# Reading substitutions in a minibinder against chorismate mutase

The starting design is a 74-residue minibinder with two helices, modelled against a largely helical face of chorismate mutase from an Acidimicrobiia bacterium.

Target sequence: MTDTNKDTPAEMSVIRELRRGIDDIDREIVDLLAKRIELAVEIGRLKLQQGVDLRSPDREQGLLSVVRNEADRLGLDVDLVSSWFERILEYSRARQADALDLP

Starting binder sequence: SEEEELEAAIRKFKEEVRKLRERIAEIIRRDGADSIAARARIALLRILIYELEDEIEILEEMLRRRRAARRRSS

Predicted structure:
């Protein structure tokens, strides 16, 4: 006979597994952001030693173009994802300035 | 020396790129390339790789200029 149970244990197990997968993705995003900041600070130090500007608007536009292309391939809102990375760039510059004692 | 420091940094960052590429390969082997989660993770790794390779190019140019200046001053 047909299964009449609601909220079966199998359905709840699938939901819990999906939720755990989301948690893992969130953790990875934060870890990658932290790694990105660490690398940016190290690169910034080397640039200062060589008298090279830490910021290049043209290179930042290149990065945002890659971000937009990846968002488009994933079917995500391109403008929204691009705005997330603009915030990441702002944060990265602030962390560089703090770590390198820049005004 | 600053030349030696640049050489070491370039090697380190190229190794970081290699590790990120290996991470992409592992995701594809373990989860397949088509899952939504895998595609999102791979996209984030590609963006970081692009940025690192762009920065490595800058460091390599700095190294080339320093080497050229040293040869002219000798």
């Amino acid at each position: 006979m047909t299964d009449t149970n609601k909220d079966t244990p199998a359905e709840m197990s699938v939901i819990r597994e999906l939720r755990r997968g989301i948690d893992d993705i969130d953790r990875e995003i934060v870890d990658l952001l932290a790694k990105r900041i660490e690398l940016a600070v190290e690169i910034g130090r080397l640039k200062l030693q060589q008298g090279v500007d830490l910021r290049s608007p043209d290179r930042e536009q290149g990065l945002l173009s890659v971000v937009r292309n990846e968002a488009d391939r994933l079917g995500l809102d391109v403008d929204l994802v691009s705005s997330w990375f603009e915030r990441i760039l702002e944060y990265s510059r602030a962390r560089q300035a703090d770590a390198l004692d820049l005004p | 020396s600053e030349e030696e420091e640049l050489e070491a940094a370039i090697r380190k960052f190229k190794e970081e790129v290699r590790k990120l590429r290996e991470r992409i390969a592992e995701i594809i082997r373990r989860d397949g390339a088509d899952s939504i989660a895998a595609r999102a993770r791979i996209a984030l790794l590609r963006i970081l790789i692009y940025e690192l390779e762009d920065e490595i190019e800058i460091l390599e140019e700095m190294l080339r200029r320093r080497r050229a200046a040293r040869r002219r001053s000798s």

The binder's second helix supplies most of the interface, laying L44 and L45 against target L32, I47 against target V67 and F85, and Y50 along target L63 and V66. From the first helix, binder F13 covers target L39 and I43. Salt bridges flank these nonpolar contacts.

All structures and binding outcomes here come from computation, with nothing measured. Each candidate is compared with the reference, the best design up to that point, and every substitution is in the binder.

## 1. Positions 16 and 40

What does E16->Q + A40->P do to the starting design?

The pair is predicted to weaken binding. Binder Q16 offers target K35 a hydrogen bond in place of a salt bridge, while P40 sits closer against target L74. Proline can strain a helix, but either substitution could be responsible.

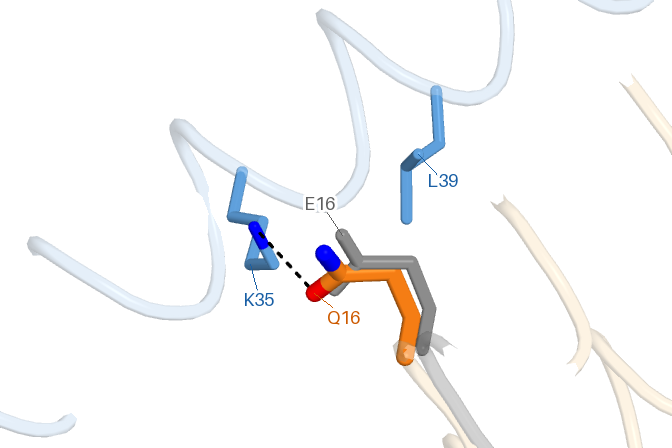
E16->Q beside target K35 and L39, with the old side chain gray, the new one orange and target residues blue. The close-ups each come from a single predicted structure, whose polar contacts are dashed; the discussion ignores those that don't recur across predictions.

## 2. Position 41

How does R41->M fare in the second helix?

It brings a predicted gain and becomes the reference. Methionine gives up arginine's salt bridge with target E28 but still rests against that residue. A flexible, uncharged side chain may better suit this spot near nonpolar target L32.

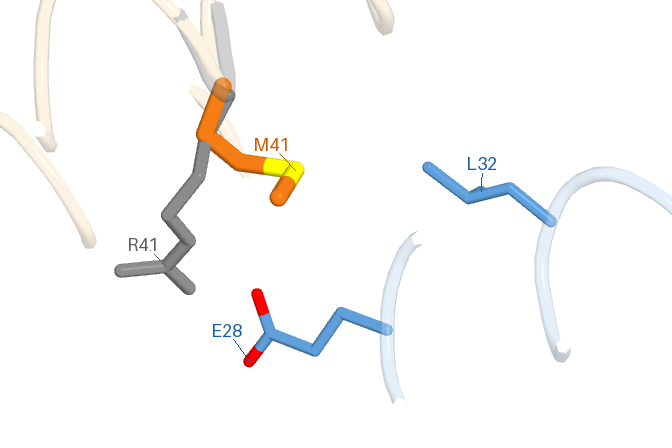
R41->M with target E28 and L32.

## 3. Positions 13 and 50

What follows from exchanging aromatic rings for leucines in F13->L + Y50->L?

The result is a predicted loss. Binder F13 spans target L39, E42 and I43, whereas leucine reaches only I43. Binder Y50 lies along target G62, L63 and V66, whereas leucine just grazes V66. Reduced coverage is the likely cause, though the two effects cannot be separated.

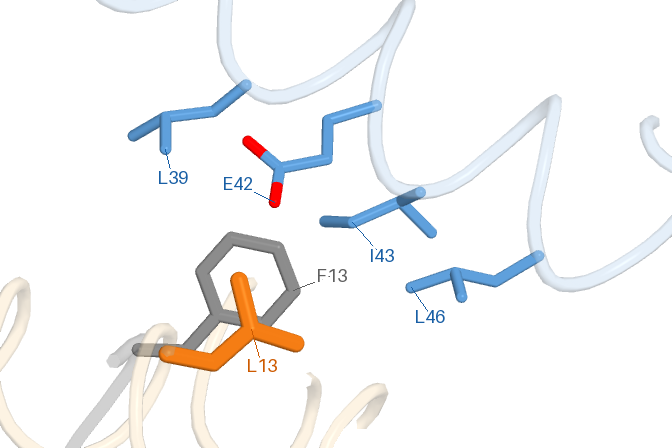
F13->L with target L39, E42, I43 and L46.

## 4. Positions 16 and 20

How does the first helix respond to E16->R + L20->Y?

This candidate is predicted to strengthen binding, and both substitutions enter the reference. Binder Y20 reaches target L32, where leucine had no lasting contact. Binder R16 leans on target K35, replacing a salt bridge with neighbouring positive charges. The ring's added contact may outweigh that repulsion, but neither substitution is tested alone here.

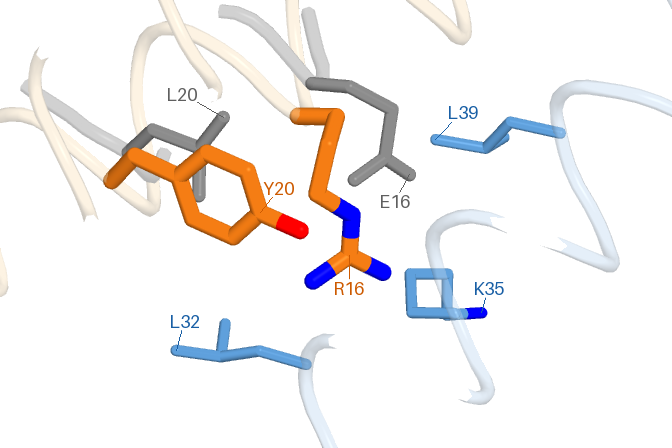
E16->R + L20->Y with target L32, K35 and L39.

## 5. Position 45

What is the effect of L45->V?

A large predicted loss follows. Leucine nestles against target L32, which the shorter valine scarcely reaches, and valine is also less suited to helices. Far away, binder E2 and E5 lose their polar contacts, suggesting a wider shift in fit.

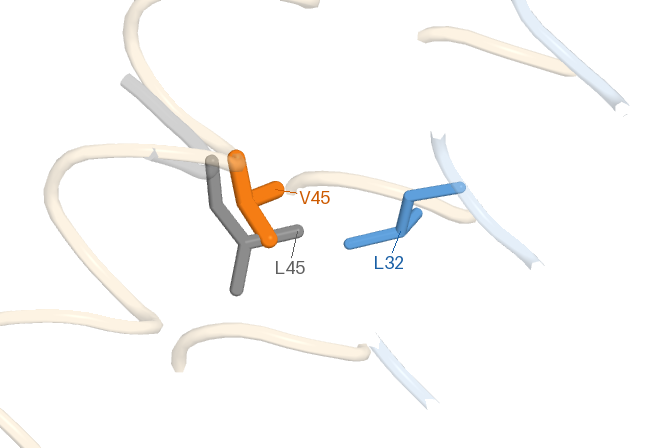
L45->V with target L32.

## 6. Position 41

What happens when M41->R restores the original residue?

It is predicted to weaken binding greatly. The salt bridge with target E28 returns, but methionine's close fit against that residue goes, as does binder L59's contact with target I43. This agrees with candidate 2.

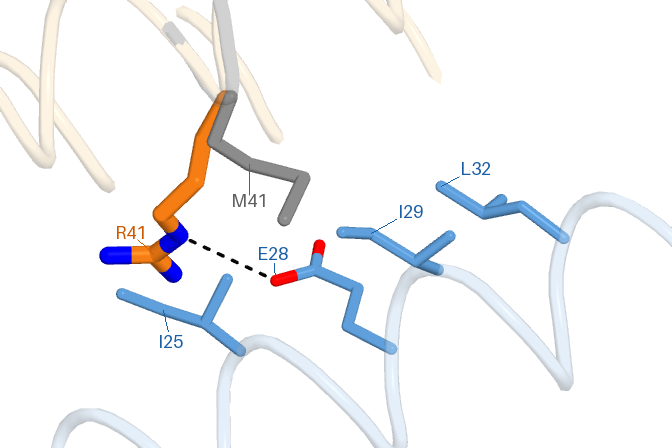
M41->R with target I25, E28, I29 and L32.

## 7. Positions 37 and 47

Where does A37->I + I47->L lead?

It leads to a large predicted loss, and the complex cannot be modelled reliably. In the reference, binder A37 only brushes target I25, while I47 fits against target V67, E70 and F85. Added bulk at 37 or altered branching at 47 might disturb the fit, but no dependable new contacts can settle this.

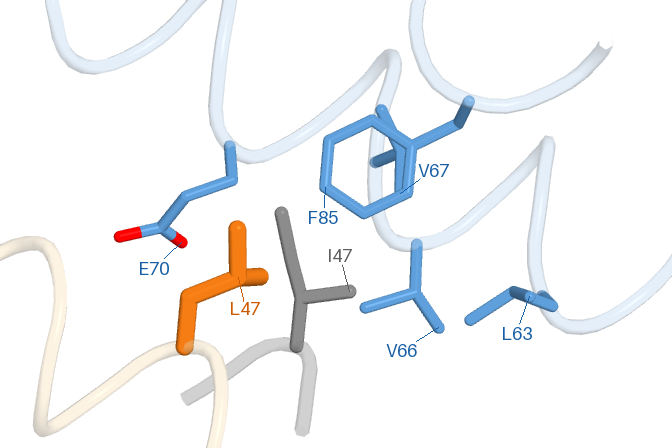
I47->L with target L63, V66, V67, E70 and F85.

## 8. Position 5

What does E5->Y do near the start of the first helix?

The predicted loss is large. Glutamate forms a salt bridge with target R45 and a hydrogen bond with target Q49. Tyrosine trades both for contact with target L46, which binder L6 then loses.

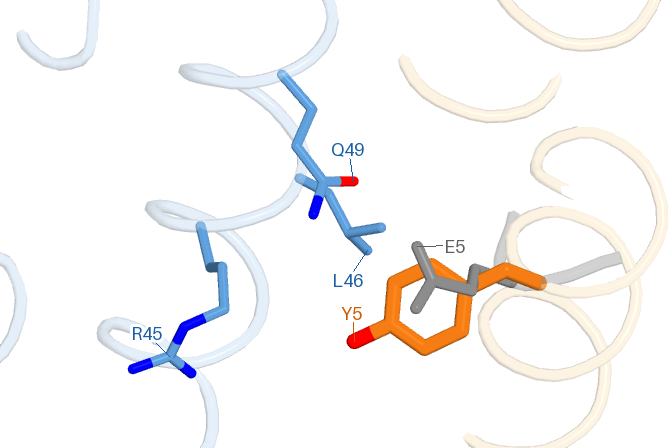
E5->Y with target R45, L46 and Q49.

## 9. Position 5

And what about the small, polar side chain of E5->S?

This too is predicted to weaken binding greatly. Serine keeps no stable contact with the target, and binder L6 and M62 come away from target L46. Both replacements sacrifice the links to target R45 and Q49, suggesting that glutamate's charge and reach anchor this end.

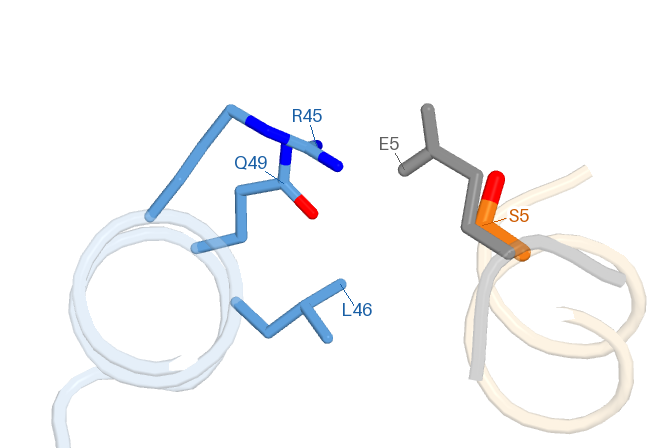
E5->S with target R45, L46 and Q49.

## 10. Positions 55 and 62

How does E55->F + M62->I compare with the reference?

It produces a large predicted loss. Binder F55 still meets target I43 but cannot form the salt bridge with target K47. Binder M62 stretches across target L46, K47, Q50 and V52, while isoleucine retains only Q50. That shrunken footprint is a plausible cause, though the ring at 55 may contribute.

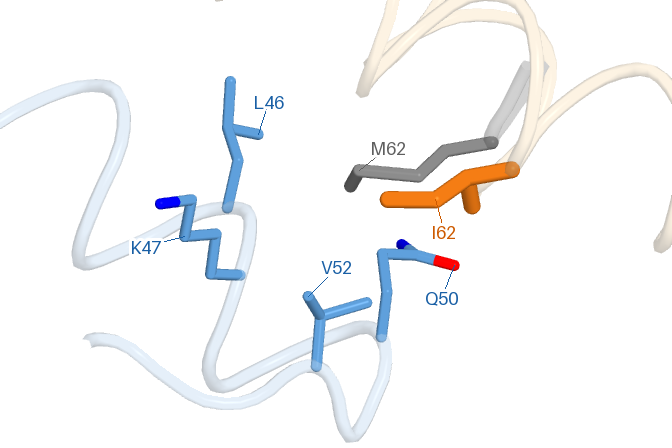
M62->I with target L46, K47, Q50 and V52.

## 11. Position 16

What comes of R16->V?

Valine is predicted to strengthen binding and joins the reference. It only lightly meets target K35 and L39, but it removes the positive charge beside K35, and binder F13 extends its contact to target E42 and L46. Relief from repulsion is a likely explanation.

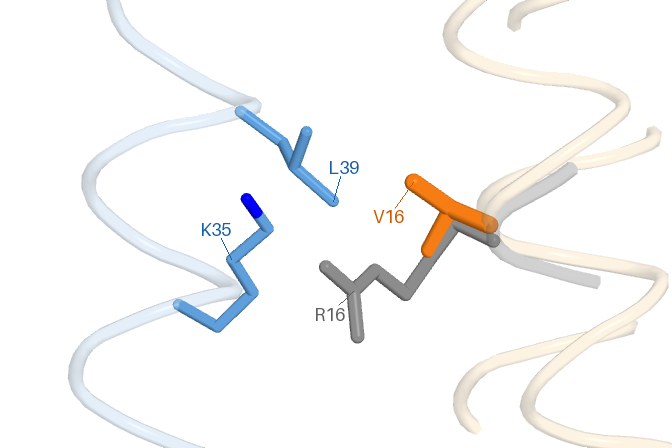
R16->V with target K35 and L39.

## 12. Position 54

Does lengthening an acidic side chain with D54->E matter?

Predicted binding is essentially unchanged, so D54 stays. Glutamate keeps the salt bridge with target R59, though a backbone hydrogen bond to that residue disappears. Either acid appears able to pair with the flexible arginine.

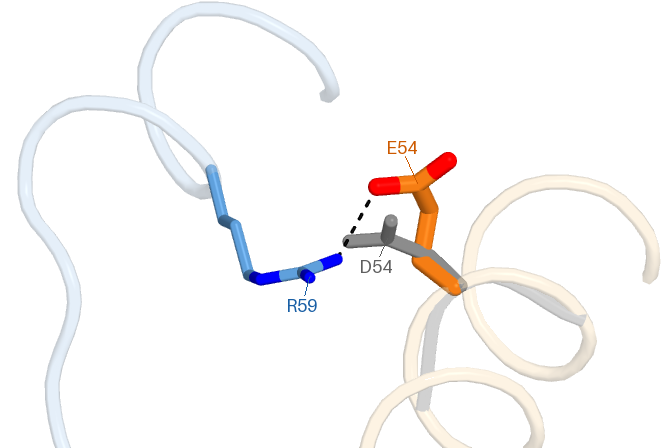
D54->E with target R59.

## 13. Position 41

How does M41->R fare now that the binder carries V16?

Again there is a predicted loss. Arginine pairs with target E28 and touches target I25, while binder F13 loses target L46. The preference for methionine holds across backgrounds, so a salt bridge alone is a poor guide here.

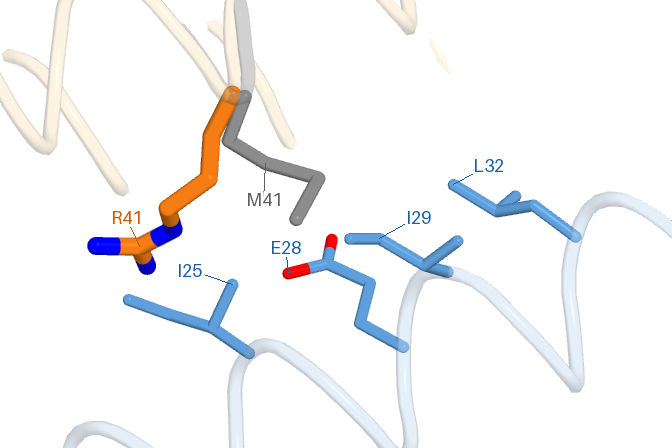
M41->R with target I25, E28, I29 and L32.

## 14. Position 46

What does swapping positive residues with R46->K achieve?

It leaves predicted binding about level, and R46 remains. Arginine pairs with target E70 but also sits near the positive target R73, while lysine holds on to neither. The lost attraction and lost repulsion may cancel.

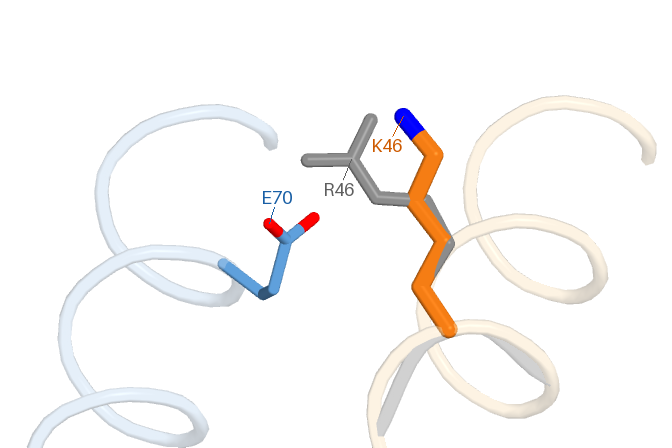
R46->K with target E70.

## 15. Positions 36 and 41

What is the outcome of I36->V + M41->L?

There is no clear predicted change, and the reference stands. Binder V36 loses isoleucine's faint contact with target L74, while L41 rests against target E28 as methionine does. This fits a preference for an uncharged side chain at 41.

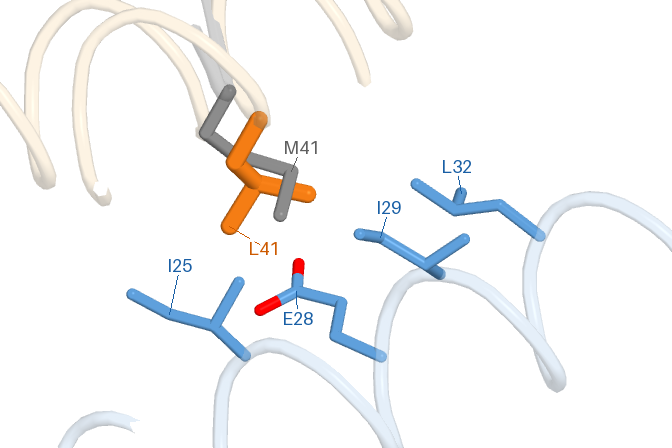
M41->L with target I25, E28, I29 and L32.

## 16. Positions 54 and 55

What happens when D54->Y + E55->I replaces neighbouring acids?

The pair is predicted to weaken binding severely, leaving no trustworthy placement of the binder. The original acids pair with target R59 and K47, respectively. Removing both charges or adding bulk beside this positive patch could be responsible.

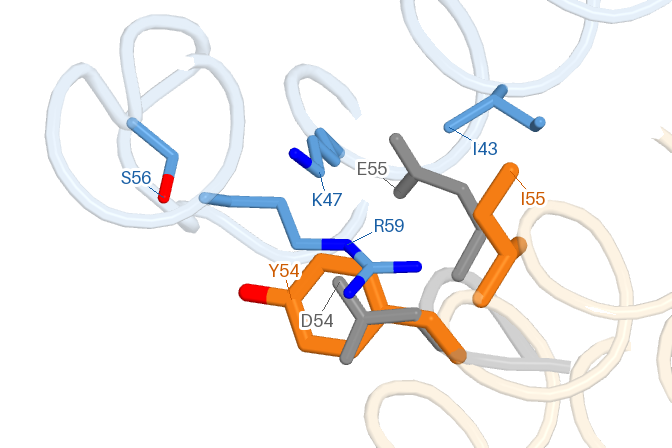
D54->Y + E55->I with target I43, K47, S56 and R59.

## 17. Position 55

What does shortening the side chain with E55->D do?

It gives a predicted gain and is carried forward. Aspartate stays against target I43 but loses the salt bridge with target K47. Elsewhere, binder L59 gains target I43, K12 pairs with target E38 and E2 bonds to target Q50, while some nonpolar contacts disappear. The shorter acid may let the helices settle differently, but the local contacts do not explain the result.

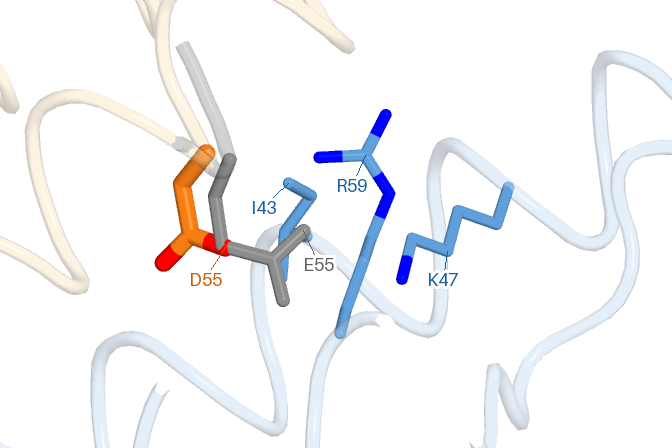
E55->D with target I43, K47 and R59.

## 18. Positions 43 and 59

How does the second helix take A43->E + L59->M?

A predicted loss results. Binder E43 keeps alanine's contacts with target E70 and L74 but puts a negative charge beside E70, which loses its salt bridge with binder R46. Binder M59 meets target I43 as leucine does. Repulsion is the likelier cause, though it is not isolated.

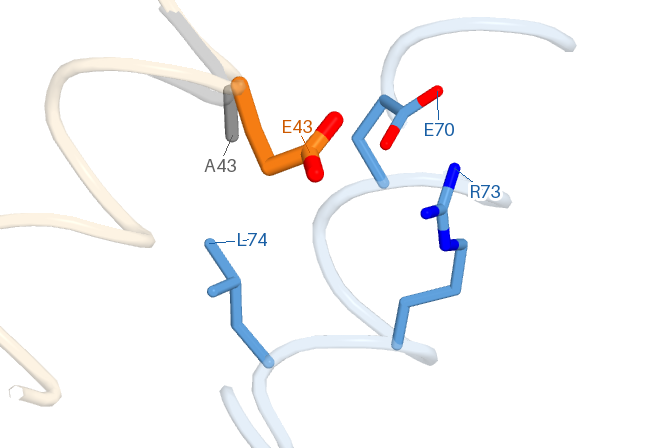
A43->E with target E70, R73 and L74.

## 19. Positions 2 and 39

What is the net effect of E2->G + R39->E?

Predicted binding holds roughly steady, and neither substitution is kept. Glycine gives up contacts with target Q49 and Q50. Binder E39 pairs with target R73 and settles against target L74, both of which arginine only skims. The effects may offset each other.

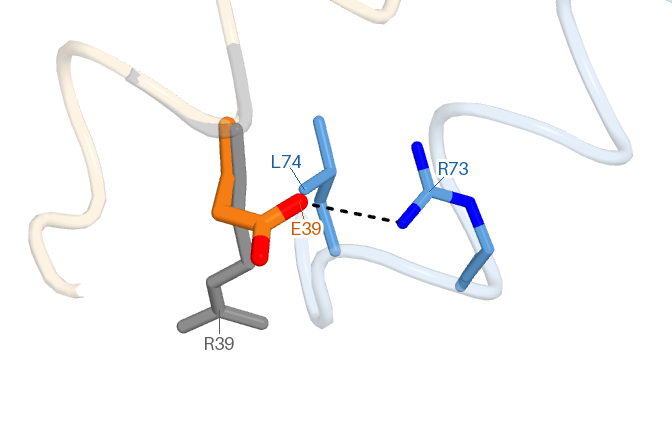
E2->G + R39->E is represented here by R39->E alone, with target R73 and L74.

## What the target favors in a binder

Candidate 17 is the best design, with a large predicted gain over the start and a confidently modelled interface. It carries E16->V + L20->Y + R41->M + E55->D.

Final binder sequence: SEEEELEAAIRKFKEVVRKYRERIAEIIRRDGADSIAARAMIALLRILIYELEDDIEILEEMLRRRRAARRRSS

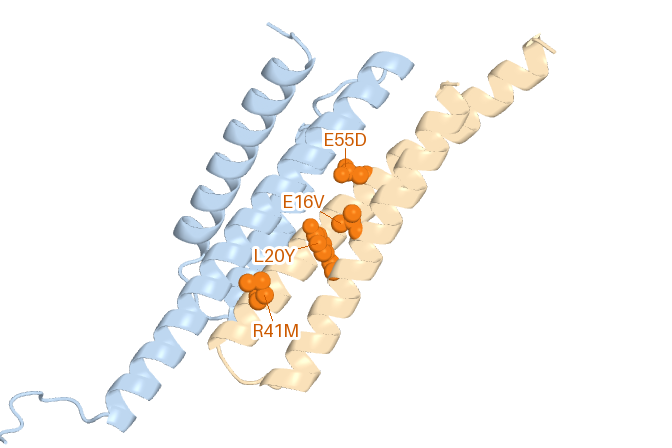
The final complex, with the target pale blue, the binder pale orange and side chains that differ from the start as orange spheres.

The predictions favor broad nonpolar coverage. Target L32 is met by binder Y20, L44, L45 and L48, with leucine strongly preferred to valine at 45. Binder F13, I47, Y50 and M62 cover the other main patches and are worth keeping, although each was changed only alongside another position.

Charge needs careful placement. The predictions favor glutamate at binder position 5, facing target R45 and Q49, either acid at 54, facing target R59, and aspartate at 55. They prefer uncharged side chains at 16 and 41, with valine and methionine serving well. Binder positions 2, 36, 39 and 46 appear more forgiving.

The predictions argue against shortening the main nonpolar contacts, replacing both acids at 54 and 55 with bulky residues, restoring arginine at 41, or placing like charges beside target K35 and, more tentatively, target E70.